Mutations at the interface of a nanobody and a hemerythrin-like protein

The starting design was a 113-residue nanobody (VHH), modelled against a helical surface of a hemerythrin-like domain-containing protein from a Myxococcales bacterium. All structures and binding effects described here were computed, not measured.

Target sequence: MGEVRDRVLAMHRELRCELAEVQRWARGAAVAPAEVPELRARLRALLLDFRVVLDAEEELLAPVLLGLDDWGPLRVLELHEQHEVQRGLVESILVRAANMGSAHALTVETDRLMLGLFRQGEEGNLREALLHDDLVLVDQSSG

Starting design: EVQLVESGGGVVQPGGSLRLSCVASRITIDENPMAWYRQTPGNQRDWLATIGVLLPDSYADSVKGRFTVSRDNAKNTVYLQMNSLRPEDTALYYCRDYDEDYWGQGTLVTVSS

The predicted pose of the binder on its target:
Amino acid sequence: MGEVRDRVLAMHRELRCELAEVQRWARGAAVAPAEVPELRARLRALLLDFRVVLDAEEELLAPVLLGLDDWGPLRVLELHEQHEVQRGLVESILVRAANMGSAHALTVETDRLMLGLFRQGEEGNLREALLHDDLVLVDQSSG
Amino acid sequence: EVQLVESGGGVVQPGGSLRLSCVASRITIDENPMAWYRQTPGNQRDWLATIGVLLPDSYADSVKGRFTVSRDNAKNTVYLQMNSLRPEDTALYYCRDYDEDYWGQGTLVTVSS
Repeated sequence: MGEVRDRVLAMHRELRCELAEVQRWARGAAVAPAEVPELRARLRALLLDFRVVLDAEEELLAPVLLGLDDWGPLRVLELHEQHEVQRGLVESILVRAANMGSAHALTVETDRLMLGLFRQGEEGNLREALLHDDLVLVDQSSG
Repeated sequence: EVQLVESGGGVVQPGGSLRLSCVASRITIDENPMAWYRQTPGNQRDWLATIGVLLPDSYADSVKGRFTVSRDNAKNTVYLQMNSLRPEDTALYYCRDYDEDYWGQGTLVTVSS
């Protein structure tokens, strides 16, 4: 239970760090035209790794959520629905970015990814699942 | 057409080891996240391990410490090293590519005395 939580949190932390690094690079005033292919490749790698995180999140958390209480199926449905929204965002950015030739265009896509993934909805669902896990394991209920 | 071909499966005694390979053709996988899954009859595919591009490799709890993933980009291949095999590891093993979401046909591992 706690090990699943720690793994999911670690994956999100690594993904956030990589996204921030890509965003910082794309926004840099010194991005030369020769660097654009490498920046595009880094964004692609980040998007593909995000697909891994989305699949892992569902695969690791769903059995845990189903086993916690009678509300498990609803929590799994909500996780899946958020997963599908985020997969759609990732797919749309992959398609648009594939042939971009400018750092500015890639900056727009990197910013869209940051806003779509870390604004509130995704982290809210993950935080809810992880807090439920913590409450089960470390709950100090008034007893 | 794109193909992922798993190999290296077979029959092994409990406690034994096997090394599975997944060779890709018609795509280059060196910049793609890859994963290994397994499936027993009547069940969904279970995720086992992932080889990330930017993210570190990761493992399901049931195989952590016993299985290791790696890649050899020169051979366009990913591997699953399986040690300390148990009867419950008996399954059809698949590799997966996360770029176009391709899957192999699987290689069978049987762990029995």

Residues are numbered sequentially along each chain. The binder's CDR2 sat over target Asp49, which formed hydrogen bonds with the backbone of binder Val53, Leu54 and Leu55. Leu54 lay against target Glu18, Arg42, Ala45 and Leu46, and Leu55 reached target Glu14 and Leu15. In CDR1, Pro33 rested on target Leu48, Asp49 and Val52. CDR3 supplied salt bridges, from Arg96 to target Asp55 and from Asp99 to target Arg44. Each variant was made from, and compared with, the best design up to that point, called the working design.

1. L54H/D99W was predicted to bind far worse. Binder Leu54 had occupied a partly hydrophobic site around target Ala45 and Leu46, while binder Asp99 had paired with target Arg44 and touched Leu48. Histidine made the first position more polar, and tryptophan replaced the charge at the second with a bulky ring. Either could have been responsible, but the variant could not be placed reliably on the target. The starting design was kept.

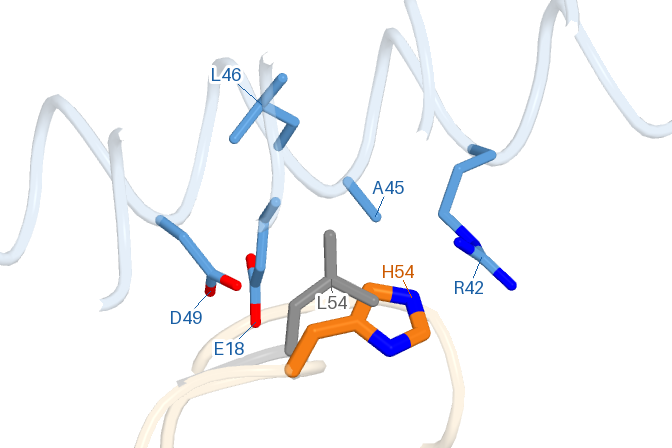
L54H beside target Glu18, Arg42, Ala45, Leu46 and Asp49, with the old side chain in gray, the new one in orange and target residues in blue. Only one of the repeated predictions is pictured each time, with dashes for its possible hydrogen bonds; the discussion ignores those that don't recur across predictions.

2. R96F came out far behind in the prediction and was dropped. Binder Arg96 had formed a salt bridge with target Asp55, which an uncharged phenyl ring cannot do. No dependable complex emerged, so the lost charge pair was a plausible cause, though a disturbance within the nanobody itself could not be excluded.

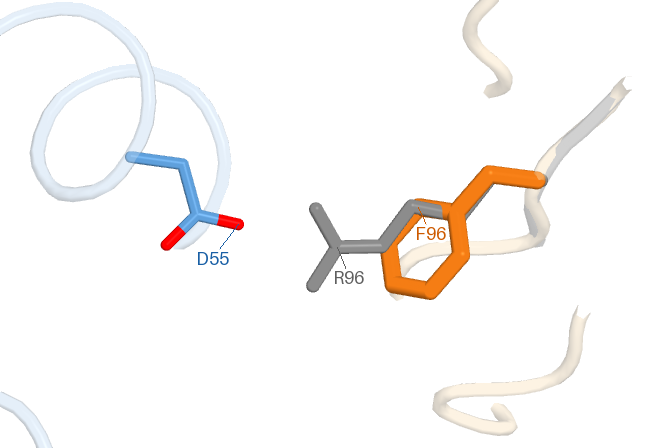
R96F near target Asp55, with the variant overlaid on the earlier design's pose.

3. With R96M/Y98N, predicted binding was much weaker. Methionine kept a long, flexible side chain at binder position 96 but offered no charge to target Asp55. Asparagine removed the binder's tyrosine ring, which had lain against target Arg51 and Val52. The variant's placement was too uncertain to define new contacts, and the two effects could not be separated. Neither mutation was kept.

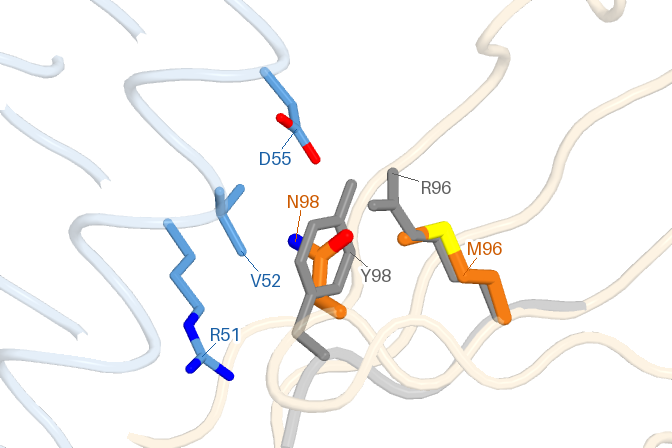
R96M/Y98N overlaid on the earlier design's pose, near target Arg51, Val52 and Asp55.

4. G52L/V53I was predicted to bind better. Binder Gly52 had only grazed target Asp49, whereas leucine settled against both Asp49 and Val52. Binder Ile53 kept valine's contact with target Ala45 and its backbone hydrogen bond to Asp49, and added packing against Leu48 and Asp49. Elsewhere, binder Asp99 gained a salt bridge with target Arg51, while the losses included the hydrogen bond from binder Asn32 to target Arg44. Together, the larger aliphatic side chains probably covered the helix's hydrophobic face more fully. This variant became the working design.

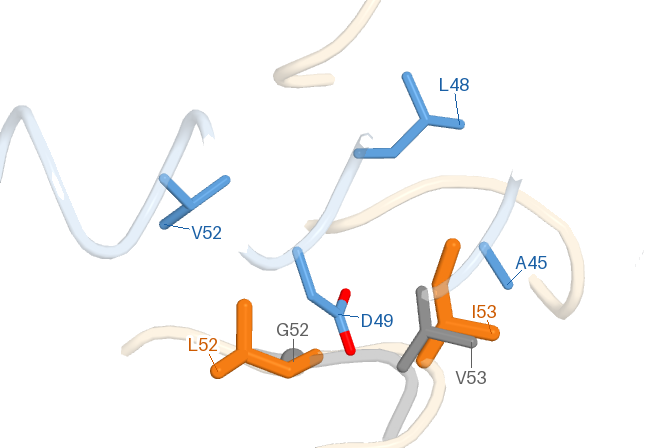
G52L/V53I with target Ala45, Leu48, Asp49 and Val52.

5. P56S came out ahead in the prediction. Binder Pro56 had simply rested against target Glu14, but serine hydrogen-bonded to it through both backbone and side chain. Proline has neither an amide hydrogen nor a hydroxyl, so supplying donors for the carboxylate probably explained the gain. Binder Tyr98 also picked up a contact with target Asp55, and binder Leu54 lost one with target Glu18. Ser56 was carried forward.

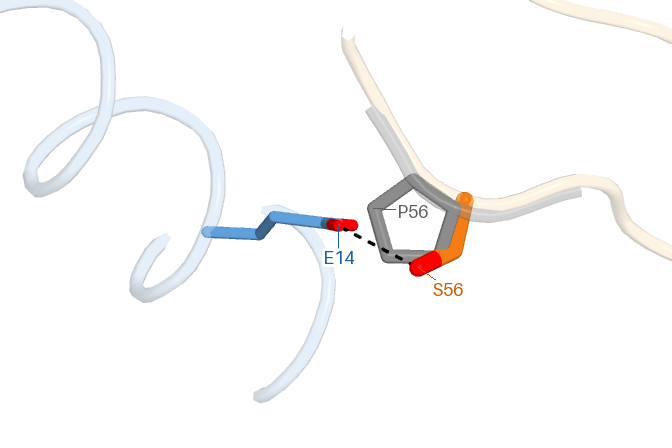
P56S next to target Glu14.

6. P33L/L52N/S56N was predicted to be highly damaging. In the working design, binder Pro33 and Leu52 had together covered target Leu48, Asp49 and Val52, and binder Ser56 had bonded to target Glu14. The mutations removed a constraint on the CDR1 backbone, put a polar amide at a nonpolar contact and lengthened a hydrogen-bonding side chain. With no trustworthy binding mode, the loss could not be assigned to any one of them, and the variant was discarded.

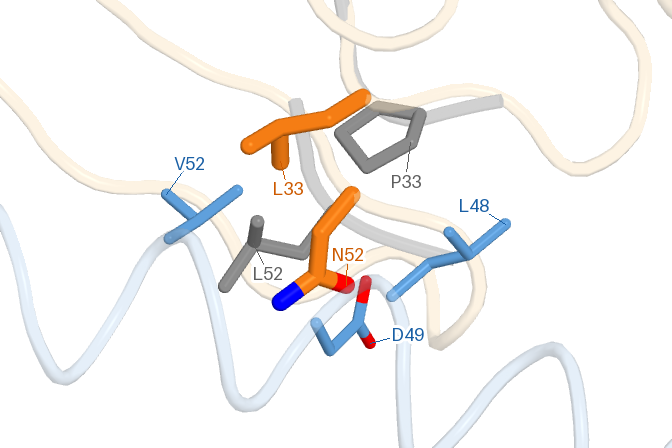
P33L/L52N overlaid on the earlier design's pose, with target Leu48, Asp49 and Val52.

7. Predicted binding was far weaker for I53Y/L54D. Binder Ile53 and Leu54 had covered a patch that included target Ala45, Leu46 and Leu48. Tyrosine may have fitted poorly there, and aspartate would have traded nonpolar surface for a negative charge near target Asp49. These remained inferences, because the modelled complex was unreliable. The working design was unchanged.

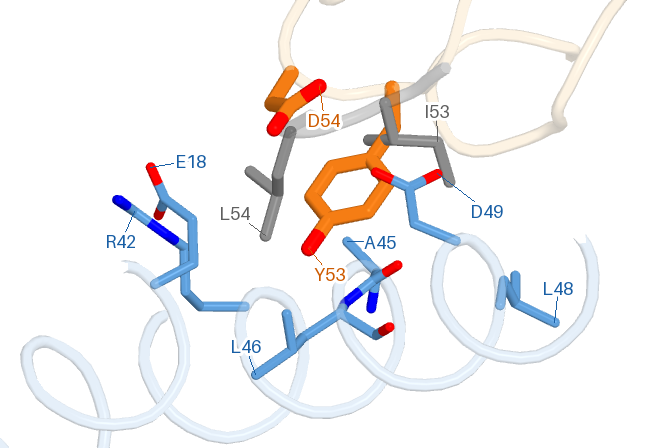
I53Y/L54D overlaid on the earlier design's pose, among target Glu18, Arg42, Ala45, Leu46, Leu48 and Asp49.

8. D30S/D57P was predicted to be advantageous. Neither binder position touched the target consistently before or after, so contacts did not explain the result. Removing two negative charges might have eased repulsion from the target's acidic residues, or proline might have stiffened CDR2 in a suitable shape. Both mutations entered the working design.

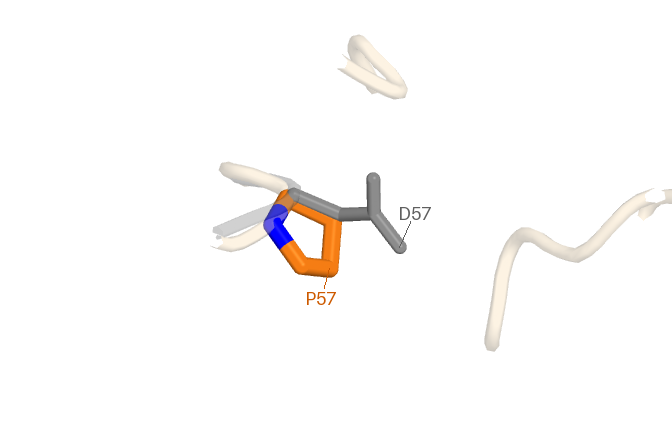
D57P, with no target residue close enough to be drawn.

9. D99I was predicted to be tolerated, leaving the design about level. Binder Asp99 gave up its salt bridge with target Arg51, and isoleucine leaned on target Leu48 instead. Hydrogen bonds from binder Glu31 to target Arg44 and from binder Tyr98 to target Asp55 also disappeared. The new hydrophobic contact may have offset these polar losses. The working design retained Asp99.

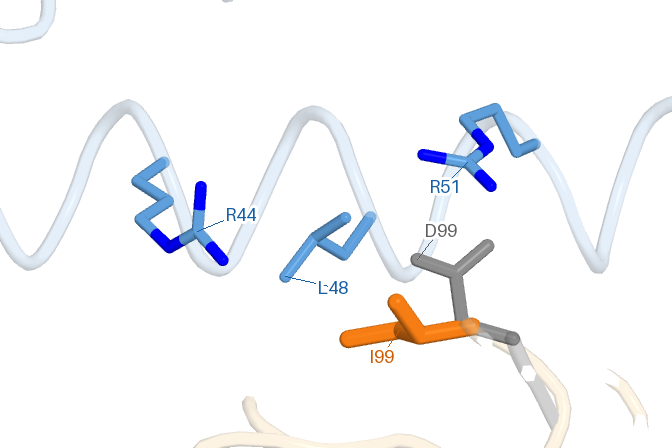
D99I with target Arg44, Leu48 and Arg51.

10. With I29V/S58I/Y98G, predicted binding was stronger. Binder Ser58 had made no lasting contact, but isoleucine reached a hydrophobic patch formed by target Met11, Val53 and Ala56. Glycine at binder position 98 gave up tyrosine's contacts with target Val52 and Asp55, and position 29 stayed out of the interface. Binder Thr50 and Lys64 came against target Val52 and Arg7, respectively, and binder Asp61 no longer lay near the like charge of target Glu3. The added nonpolar packing was an attractive explanation, although S58I was not tested alone. All three mutations were carried forward.

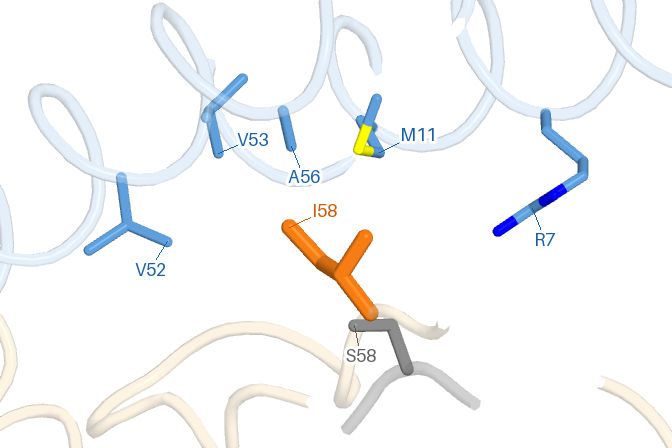
S58I with target Arg7, Met11, Val52, Val53 and Ala56.

11. I53W/Y59L came out far behind in the prediction. Both positions kept their partners: binder Trp53 still met target Ala45, Leu48 and Asp49, and binder Leu59 retained the backbone hydrogen bond to target Arg7. However, binder Pro33 lost contact with target Leu48 and Val52, and binder Asp61 again approached target Glu3. The large indole may have displaced CDR1, though the change at position 59 could also have shifted the fit. The variant was set aside.

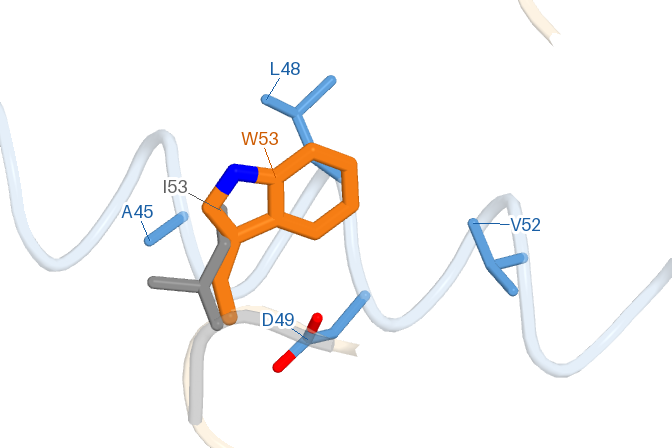
I53W with target Ala45, Leu48, Asp49 and Val52.

12. I58R was predicted to bind much worse. Binder Ile58 had contacted target Met11, Val53 and Ala56, whereas arginine reached only Met11. The contacts of binder Thr50 with target Val52 and binder Lys64 with target Arg7 were lost too. This single mutation suggested that a long, charged side chain was a poor match for the nonpolar patch, and Ile58 stayed.

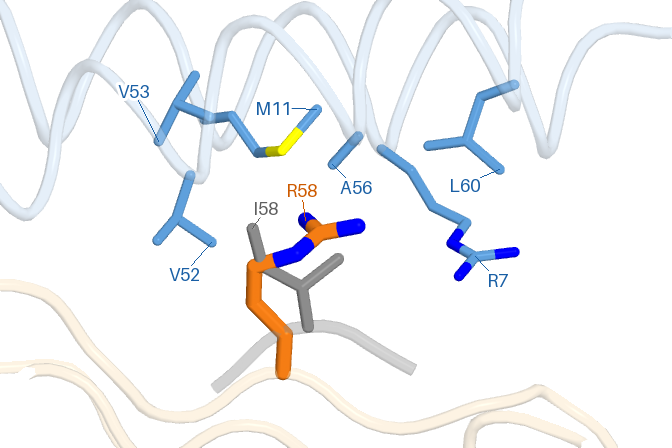
I58R with target Arg7, Met11, Val52, Val53, Ala56 and Leu60.

13. I53K was predicted to be severely damaging. Lysine preserved the binder's backbone hydrogen bond to target Asp49 and the contact with Ala45, but lost isoleucine's packing against Leu48 and Asp49. No salt bridge formed, despite the nearby carboxylate. Branched hydrophobic surface appeared to matter more here than a complementary charge, and the working design kept Ile53.

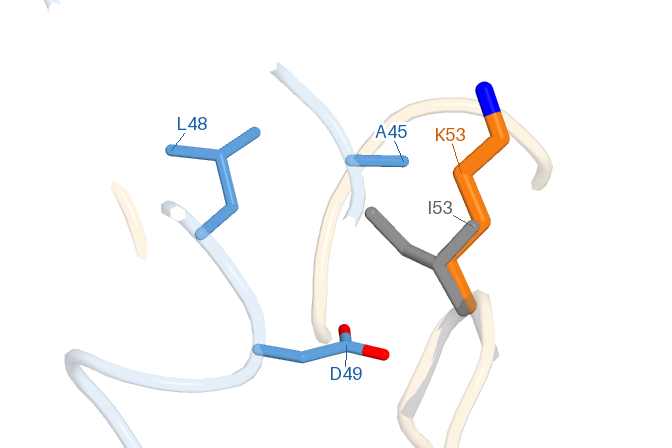
I53K with target Ala45, Leu48 and Asp49.

14. E31D/N32S came out about even in the prediction. Binder Glu31 and Asn32 had only brushed target Arg44 and Leu48. Afterwards, Asp31 remained marginally in touch with Leu48, and Ser32 had no persistent partner. Binder Asp99 gained a salt bridge with target Arg44 and a contact with Leu48, without net benefit. These CDR1 positions seemed peripheral, and the mutations were not adopted.

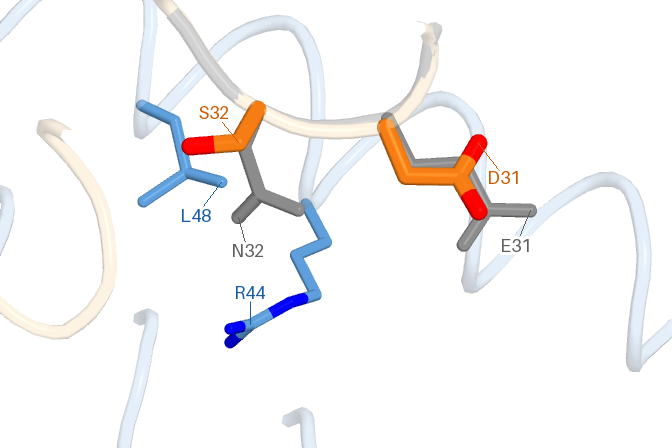
E31D/N32S near target Arg44 and Leu48.

15. For N32R/L52I/I58L, predicted binding was far weaker. Binder Arg32 scarcely reached target Leu48, and binder Ile52 kept leucine's contacts with target Asp49 and Val52. Binder Leu58 held on to target Met11 but lost Val53 and Ala56. New CDR3 contacts with target Arg44, Leu48 and Arg51 did not compensate. The resemblance to I58R suggested that shape mattered at position 58 as well as hydrophobicity, although the other mutations may have contributed. None was retained.

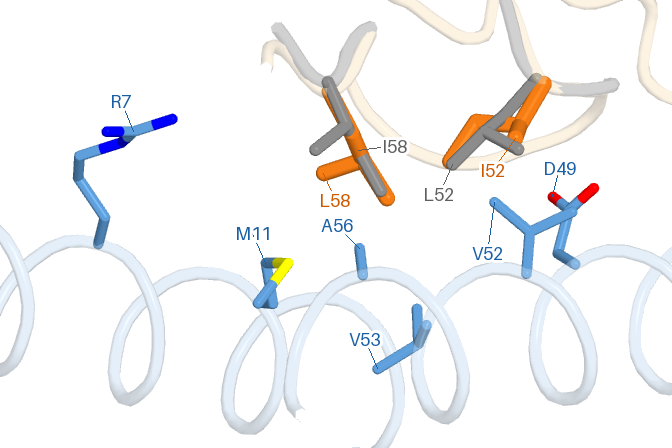
L52I/I58L with target Arg7, Met11, Asp49, Val52, Val53 and Ala56.

16. I53K/L54E was predicted to bind far worse. Binder Lys53 again lost the packing against target Leu48 and Asp49. Binder Glu54 formed a salt bridge with target Arg42 and stayed against Ala45 and Leu46, but lost leucine's contact with Glu18. Both backbone hydrogen bonds to Asp49 survived. Because I53K alone had caused a large predicted loss, the effect of L54E was unclear, except that its salt bridge did not rescue the variant. The working design stood.

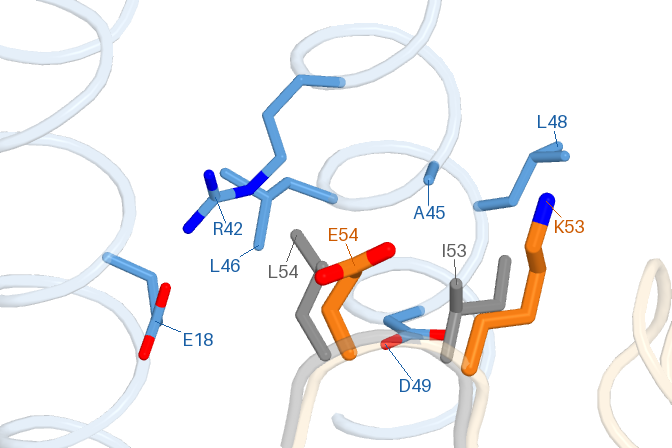
I53K/L54E with target Glu18, Arg42, Ala45, Leu46, Leu48 and Asp49.

The best design overall was variant 10, which carried I29V/D30S/G52L/V53I/P56S/D57P/S58I/Y98G relative to the start. It was predicted to bind far better than the starting design, and its interface was modelled with confidence.

Final design: EVQLVESGGGVVQPGGSLRLSCVASRITVSENPMAWYRQTPGNQRDWLATILILLSPIYADSVKGRFTVSRDNAKNTVYLQMNSLRPEDTALYYCRDGDEDYWGQGTLVTVSS

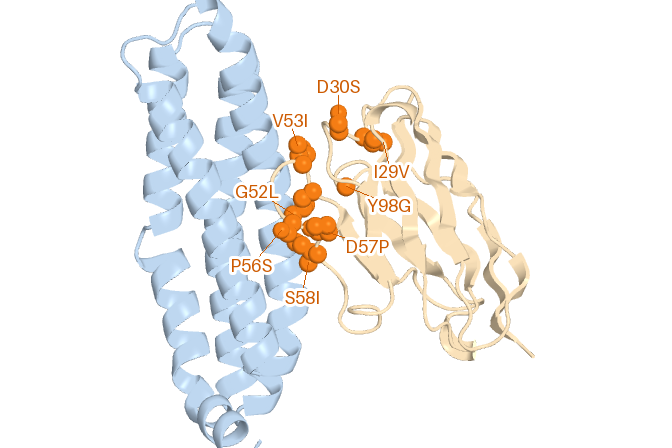
The final complex, with the target in pale blue, the binder in pale orange and the side chains that differ from the start as orange spheres.

Against this target, the predictions favored an interface carried mainly by CDR2, with the backbone of binder positions 53 to 55 hydrogen-bonded to target Asp49 and aliphatic side chains around that anchor. Binder Leu52, helped by Pro33 and Thr50, covered target Val52. Binder Ile53 and Leu54 covered target Ala45, Leu46 and Leu48, and binder Leu55 reached target Leu15. A small hydrogen-bond donor was favored at binder position 56, facing target Glu14, and isoleucine at position 58, facing target Met11, Val53 and Ala56. Early variants also favored keeping binder Arg96, although its salt bridge was not among the final contacts. Binder positions 31, 32 and 99 accepted some change, and Tyr98 could be given up alongside other mutations.

The predictions argued most directly against replacing the binder's isoleucines at 53 and 58 with long, positively charged side chains. Aromatic rings at 53, polar or acidic residues at 52 or 54, and leucine at 58 also appeared only in variants that fared far worse, though always with other mutations. Overall, the computed preference was for closely fitting aliphatic side chains on the target's nonpolar patches, even where a nearby charge offered a possible salt bridge.